The target is Dps, a non-specific DNA-binding protein.

Target sequence: MQVVKALEQILADSYALYFKTQNYHWNVEGAEFRSLHLLFEGQYEDLAESLDELAERIRSLNAKVPALSDLIKLASIDEANLNATANEMLKSLTKDQDIIRDTLYKGLKVAQAEGDEGTADMIIGRIKVHEKNRWMLKSSIL

Starting design, a 78-residue minibinder: SDDEEDLEILEELEEDLEEMLEFLEENEHDKGFREQMIRQMENKKERVKRRFKDSEYPELVKAVIRLIDKVIEVLRSQ

Folding the sequences together gives this model.
Amino acid sequence: MQVVKALEQILADSYALYFKTQNYHWNVEGAEFRSLHLLFEGQYEDLAESLDELAERIRSLNAKVPALSDLIKLASIDEANLNATANEMLKSLTKDQDIIRDTLYKGLKVAQAEGDEGTADMIIGRIKVHEKNRWMLKSSIL
Amino acid sequence: SDDEEDLEILEELEEDLEEMLEFLEENEHDKGFREQMIRQMENKKERVKRRFKDSEYPELVKAVIRLIDKVIEVLRSQ
């Protein structure tokens, strides 16, 4: 099913973004440390919940969830830069919200074309979250 | 030069705030998101005031501050 392939791409990008955001939560420094530490934590905690929901949806469509090595190969999110400043972390994560939103919109079209309104509804919910996350990250730059 | 960098930052802020207003006006948002965004906008306003205190572009700084205030107003009105 093409909707399963779309969900696999969304899961891969969500998993990559989850770990990258958690990595930046661990590594962020500077005057804004406390606020960014909490912001990144809230965002990766939401992503952690979404990983389970995405995986359960794939299973409900009678498919196996890909293993980690396959998810890494699929992901379109760049890895964390260990030398990034707080502002560079924010800019990179902001760009990542745009990337995952595009992945979600592609998946939405597939779910709608296959008449899978349950998956479409889930994807619309994720789009709204990532649009808000984008603005929270971008507003913290400067 | 520092003046050219300031202009680029201020123009980007203006564009970003205008896009944010469009997003906020098209959707209603939950209380948690609104409160957090208001705090971030209040902090951004203070950072803009400090960063651009003696700017060569005082009219643009004022425009950015007005946009920040408008974002806060929209968030409080929802």

The structures here are models, so every effect on binding is a prediction, not a measurement.

The binder lays its first two helices against the target's C-terminal stretch. Binder Glu19, Met20, Phe23 and Met37 surround target Trp135, while helix 2 runs past target Met136 and Ser139 to Leu142. Binder Asp16 and Asp30 form salt bridges with target Lys138 and Lys132. All replacements are in the binder, and residues numbered above 100 are the target's.

Ile9 has no steady target contact, Met20 rests on Trp135 and Ser139, and Phe23 on Glu131, Lys132 and Trp135. If the starting design acquires p.Ile9Thr + p.Met20Leu + p.Phe23Trp, which way does binding move? Upward, by prediction, making this the running best. Trp23 keeps all three partners, Leu20 keeps Trp135, and Thr9 makes no contact. The broader ring may cover the target better, though no replacement is tested alone.

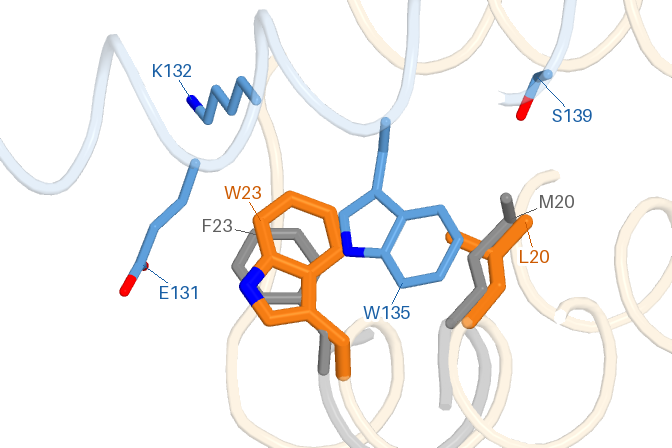
Binder p.Phe23Trp and p.Met20Leu, old side chains gray and new orange, with target Glu131, Lys132, Trp135 and Ser139 in blue. Dashes in these pictures mark polar contacts in a single prediction; the text goes by what most predictions agree on, which may be fewer bonds.

Glu19 lies against Trp135, Gln36 against Met136, and Met37 against both. How would p.Glu19Lys + p.Gln36Glu + p.Met37Trp change the interaction? It is predicted to weaken greatly, with no reliable bound arrangement, so the running best stands. Lysine might repel nearby Lys138, or tryptophan might crowd the interface.

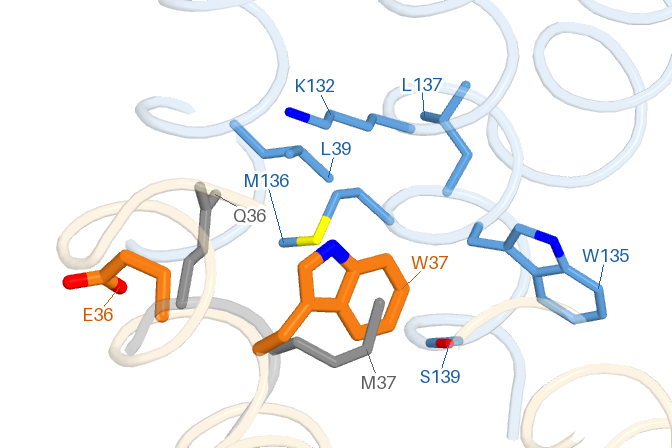
p.Met37Trp and p.Gln36Glu, overlaid on the earlier pose, near target Lys132, Trp135, Met136 and Ser139.

Leu20 contacts Trp135, His29 grazes Lys132 from a loop, and Met41 meets Ser139. True or false: p.Leu20Ala + p.His29Val + p.Met41Val changes binding very little. False; predicted binding deteriorates sharply, and the model cannot place the binder with confidence. All three side chains shrink, and alanine may leave a gap beside Trp135.

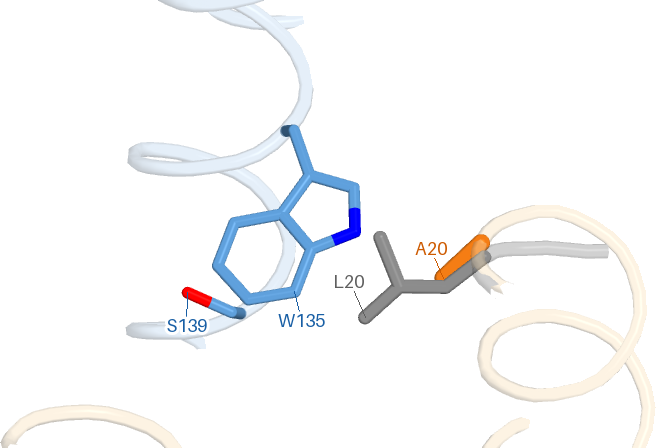
p.Leu20Ala beside target Trp135 and Ser139.

Asp16 pairs with Lys138, one helical turn from Leu20 on Trp135. Would one anticipate p.Asp16Thr + p.Leu20Ala to bind less well than the running best? Yes, far weaker binding is expected, without a dependable pose. Alanine at 20 recurs, which casts suspicion on it, but threonine also gives up the salt bridge.

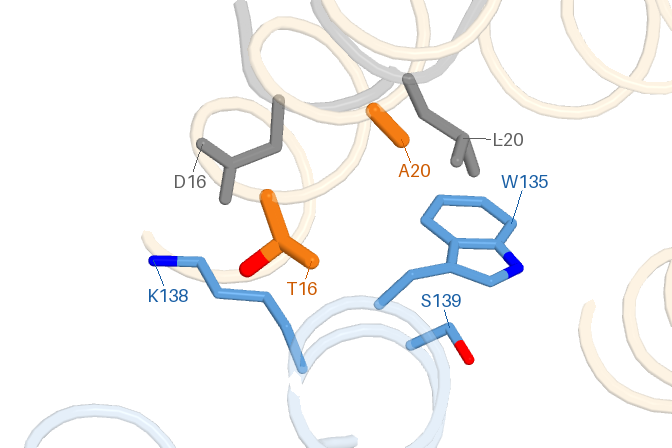
p.Asp16Thr and p.Leu20Ala near target Trp135, Lys138 and Ser139.

Take Asp16 on Lys138 again, with Glu19 on Trp135 and Met37 on Trp135 and Met136. Could you tell me whether p.Asp16Gln + p.Glu19Tyr + p.Met37Leu loses or gains affinity? It loses a great deal of predicted affinity, and its placement is uncertain. Removing both acids near positively charged Lys138 is a plausible cause.

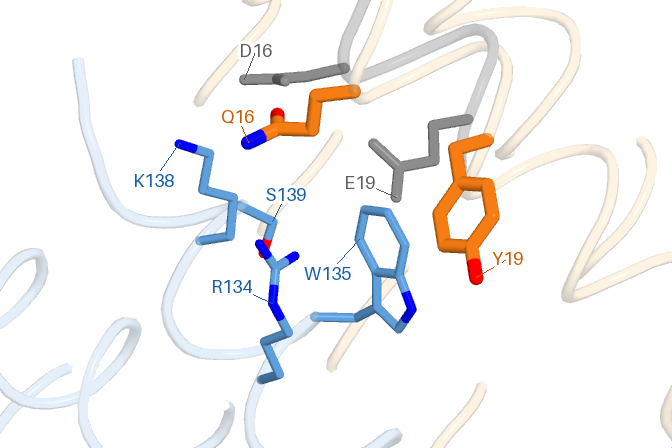
p.Asp16Gln and p.Glu19Tyr near target Arg134, Trp135, Lys138 and Ser139.

Leu17 has no lasting target contact, while Met37 still touches Trp135 and Met136. A quick check on p.Leu17Met + p.Met37Leu: gain, loss, or wash? A predicted gain, and the new running best. Met17 stays off the target and Leu37 keeps only Met136, but binder Asn43 now hydrogen-bonds to target Glu32, and binder Arg47 to the Ser140 backbone. Helix 2 may have settled differently. Leucine at 37 is evidently tolerated, which points to positions 16 and 19 in the previous variant.

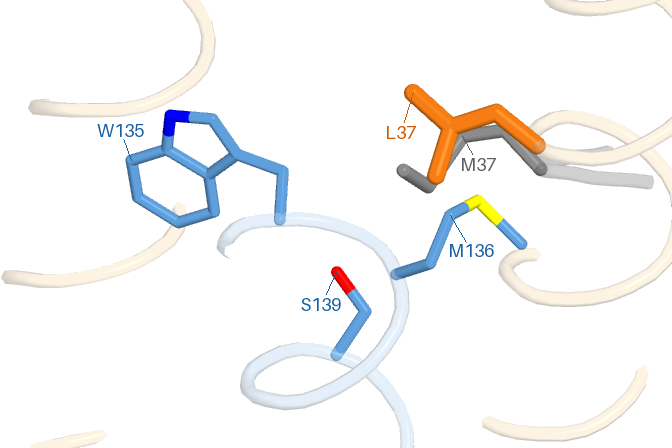
p.Met37Leu beside target Trp135, Met136 and Ser139.

Asp16 holds its salt bridge, and Val71 sits in helix 3, off the interface. Gln40 lies on Met136 and Ser139, hydrogen-bonding to Ser140 and the Met136 backbone. Suppose the running best acquires p.Asp16Asn + p.Gln40Ile + p.Val71Ala; where does binding go? Up, in the prediction, and all three are carried forward. Asn16 hydrogen-bonds to Lys138, whose salt bridge passes to Glu19. Ile40 loses the hydrogen bonds but still covers Met136 and Ser139, and Ala71 makes no contact. Binder Leu13 picks up Leu142, while Leu37 and Arg51 lose packing. A nonpolar side chain may suit the methionine, though the credit cannot be divided.

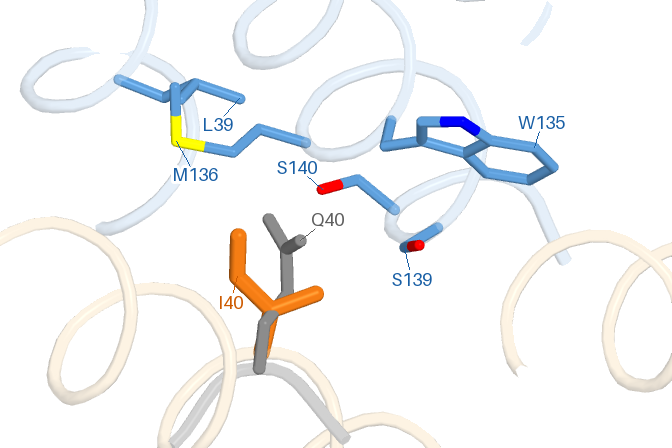
p.Gln40Ile among target Leu39, Trp135, Met136, Ser139 and Ser140.

His29 only brushes Lys132, and Lys44 hydrogen-bonds to the backbone of Ser139 and Ile141. What would p.His29Leu + p.Lys44Val do to the interaction? Weaken it greatly, the model predicts. Leu29 has no steady contact, and Val44 just skims Ser139 and Leu142. Lysine's amine probably serves the carbonyl oxygens exposed where the target helix ends, which valine's side chain cannot do.

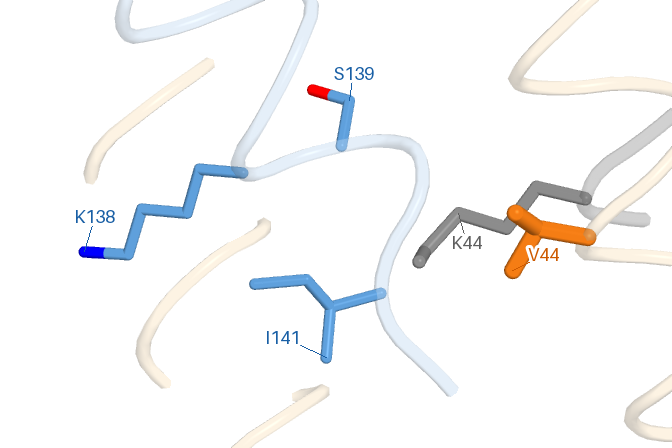
p.Lys44Val near target Lys138, Ser139 and Ile141.

Return to the same His29 and Lys44, and add Glu18, which makes no steady contact. True or false: p.Glu18Arg + p.His29Leu + p.Lys44Val leaves binding close to the running best. False; predicted binding falls, though less steeply. Leu29 and Val44 touch only lightly. Binder Ile40 gains Ser140 and binder Val48 gains Leu142, while Leu13 loses it. The backbone hydrogen bonds remain missing, and since Arg18 stays off the target, its own contacts do not explain the milder loss.

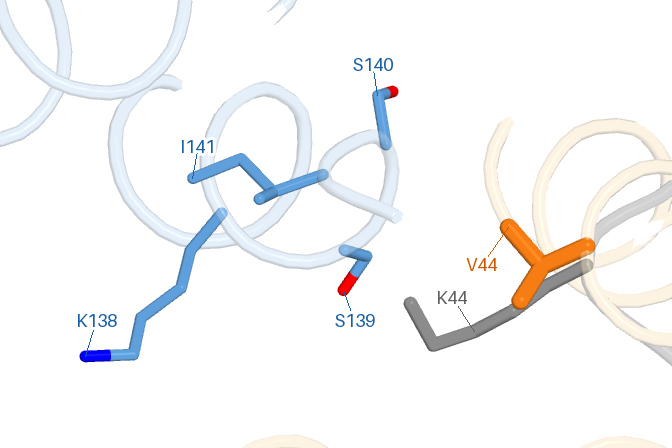
p.Lys44Val near target Lys138, Ser139, Ser140 and Ile141.

Asn16 and Glu19 share Lys138, Glu19 also lies on Trp135, and Ile40 covers Met136 and Ser139. Should we expect p.Asn16Lys + p.Glu19Ser + p.Ile40Val to bind less well? Yes, much less well by prediction, with no trustworthy pose. Lys138 would face another positive charge and lose its acidic partner, and valine offers less surface.

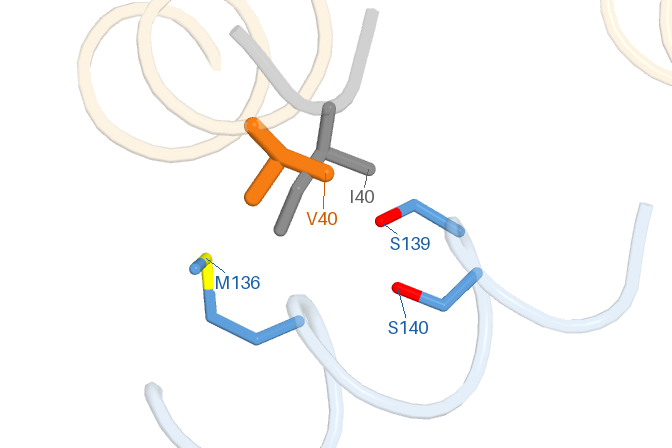
p.Ile40Val beside target Met136, Ser139 and Ser140.

Ile38 has no regular target contact, and Met41 rests on Ser139. Tell me, does p.Ile38Thr + p.Met41Leu lose or gain affinity? It gains predicted affinity and becomes the running best. Thr38 stays off the target and Leu41 only grazes Ser139, so the contacts leave the improvement unexplained.

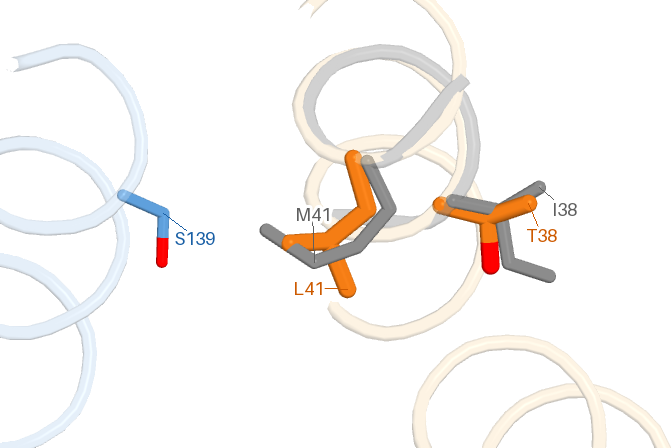
p.Met41Leu and p.Ile38Thr with target Ser139.

Glu19 engages Trp135 and Lys138, Lys44 holds the backbone of Ser139 and Ile141, and Phe52 brushes Leu142. So, p.Glu19Ser + p.Lys44Tyr + p.Phe52Leu: gain, loss, or wash? A large predicted loss, with no convincing pose. Giving up both the salt bridge and the lysine's hydrogen bonds is the likely cost, in line with earlier variants at 19 and 44.

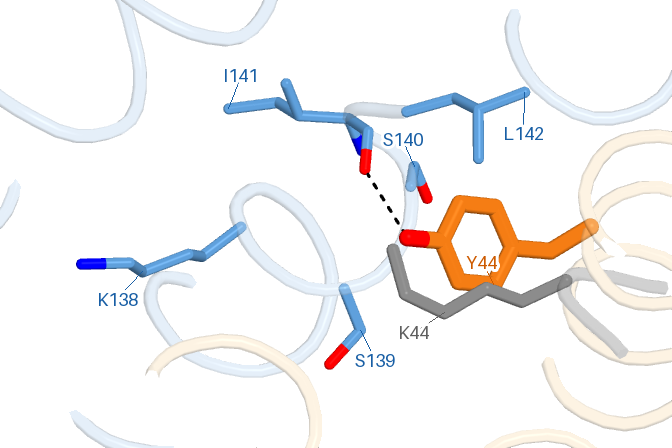
p.Lys44Tyr beside target Lys138 through Leu142.

Arg47 now forms a salt bridge with target Glu32, hydrogen-bonds to the Ser140 backbone and lies on Leu142. Arg51 also contacts Leu142 and hydrogen-bonds to its backbone. With p.Arg47Thr + p.Arg51Tyr, which way would binding move? Far downward, according to the model. Both new residues still meet Leu142, but their polar links are gone, suggesting that packing alone is insufficient here.

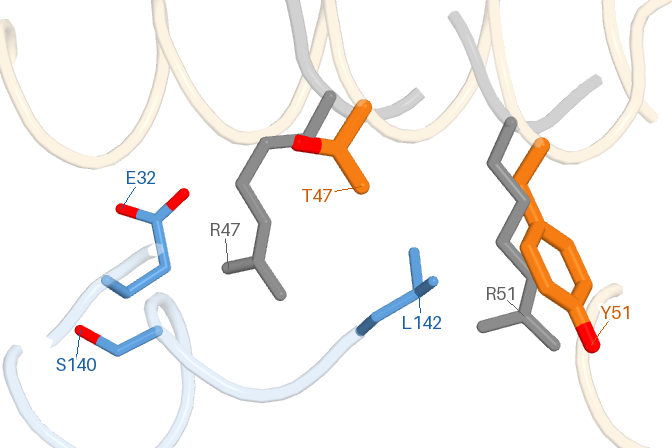
p.Arg47Thr and p.Arg51Tyr with target Glu32, Ser140 and Leu142.

Leu13 rests on Leu142, and Leu37 lightly touches Trp135, Met136 and Ser139. Arg47 links target Glu32, Ser140 and Leu142. How would p.Leu13Arg + p.Leu37Asn + p.Arg47Met affect the interaction? It is expected to weaken severely, and no clear pose emerges. Methionine cannot form the salt bridge, and two nonpolar positions turn polar; either could matter.

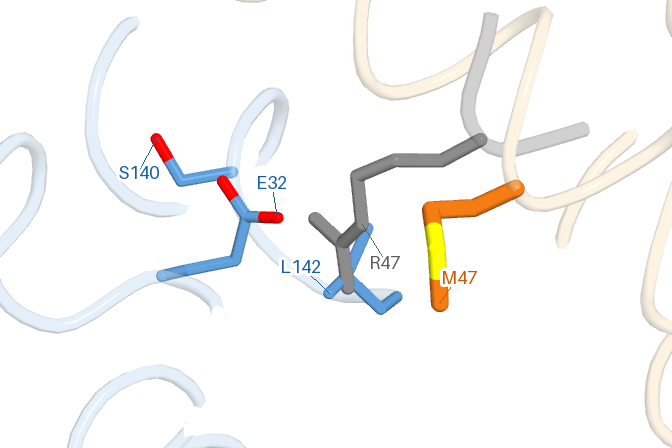
p.Arg47Met near target Glu32, Ser140 and Leu142.

Leu20 sits on Trp135, Phe33 on Lys132 and Met136, and Arg47 pairs with target Glu32. True or false: p.Leu20Tyr + p.Phe33Tyr + p.Arg47Glu makes little difference. False; predicted binding drops steeply, leaving the placement in doubt. Glutamate would probably repel target Glu32, and the tyrosines may not fit.

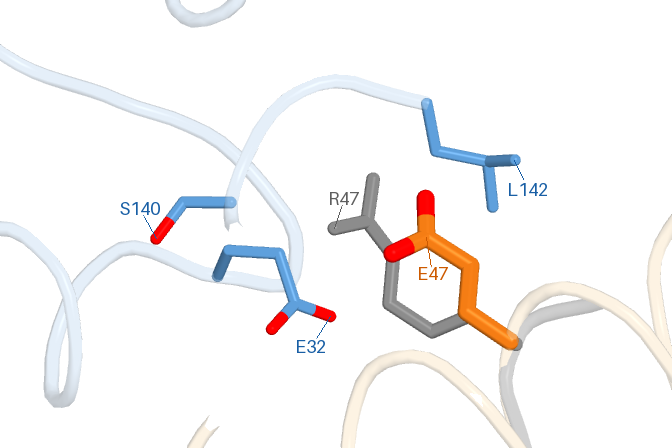
p.Arg47Glu, overlaid on the earlier pose, near target Glu32, Ser140 and Leu142.

Leu20 contacts Trp135, Asp30 pairs with Lys132, and Phe52 skims Leu142. Would one anticipate weaker binding from p.Leu20Phe + p.Asp30Glu + p.Phe52His? Yes, far weaker in the prediction, with no settled pose. Variants with alanine or a ring at 20 all fare poorly, hinting at a size preference, although each carries other replacements.

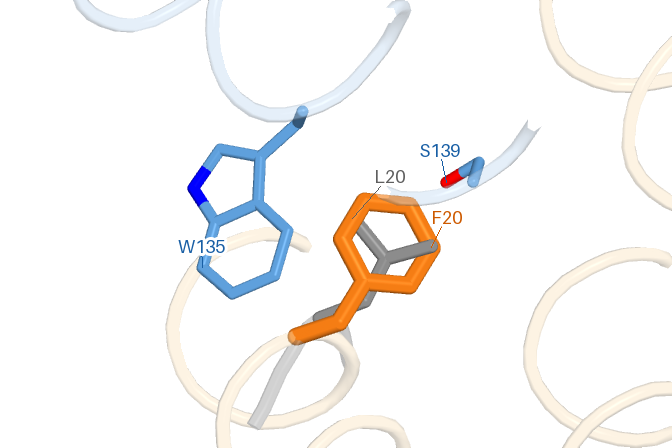
p.Leu20Phe beside target Trp135 and Ser139.

The overall best is the p.Ile38Thr + p.Met41Leu variant, which also retains p.Ile9Thr, p.Asp16Asn, p.Leu17Met, p.Met20Leu, p.Phe23Trp, p.Met37Leu, p.Gln40Ile and p.Val71Ala. It is predicted to bind far better than the start, with a confidently modelled interface.

Final design: SDDEEDLETLEELEENMEELLEWLEENEHDKGFREQLTRILENKKERVKRRFKDSEYPELVKAVIRLIDKAIEVLRSQ

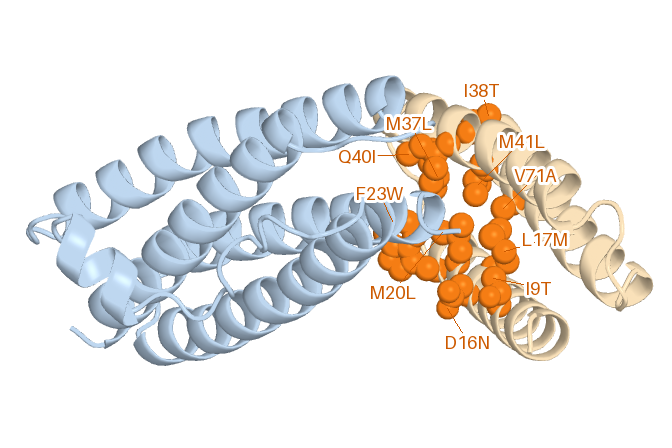
The final complex, target pale blue and binder pale orange, with side chains that differ from the start as orange spheres.

What, then, does this target want? Around its Trp135 and Met136, the predictions favor nonpolar cover from the binder: a medium-sized aliphatic residue at 20, tryptophan at 23, phenylalanine at 33 and isoleucine at 40, with leucines at 37 and 41 alongside. For the target's lysines, they favor Asn16 and Glu19 facing Lys138, and Asp30 facing Lys132. At the target's tail, they favor long, positively charged hydrogen-bond donors at 44, 47 and 51, with Leu13 on Leu142, and Asn43 joining Arg47 on target Glu32.

They argue against shrinking Leu20 or making it aromatic, removing the acid at 19, placing positive charge opposite Lys138, and stripping the charge from 44 or 47. Because the replacements come in groups, these preferences are inferences, best supported where a pattern recurs.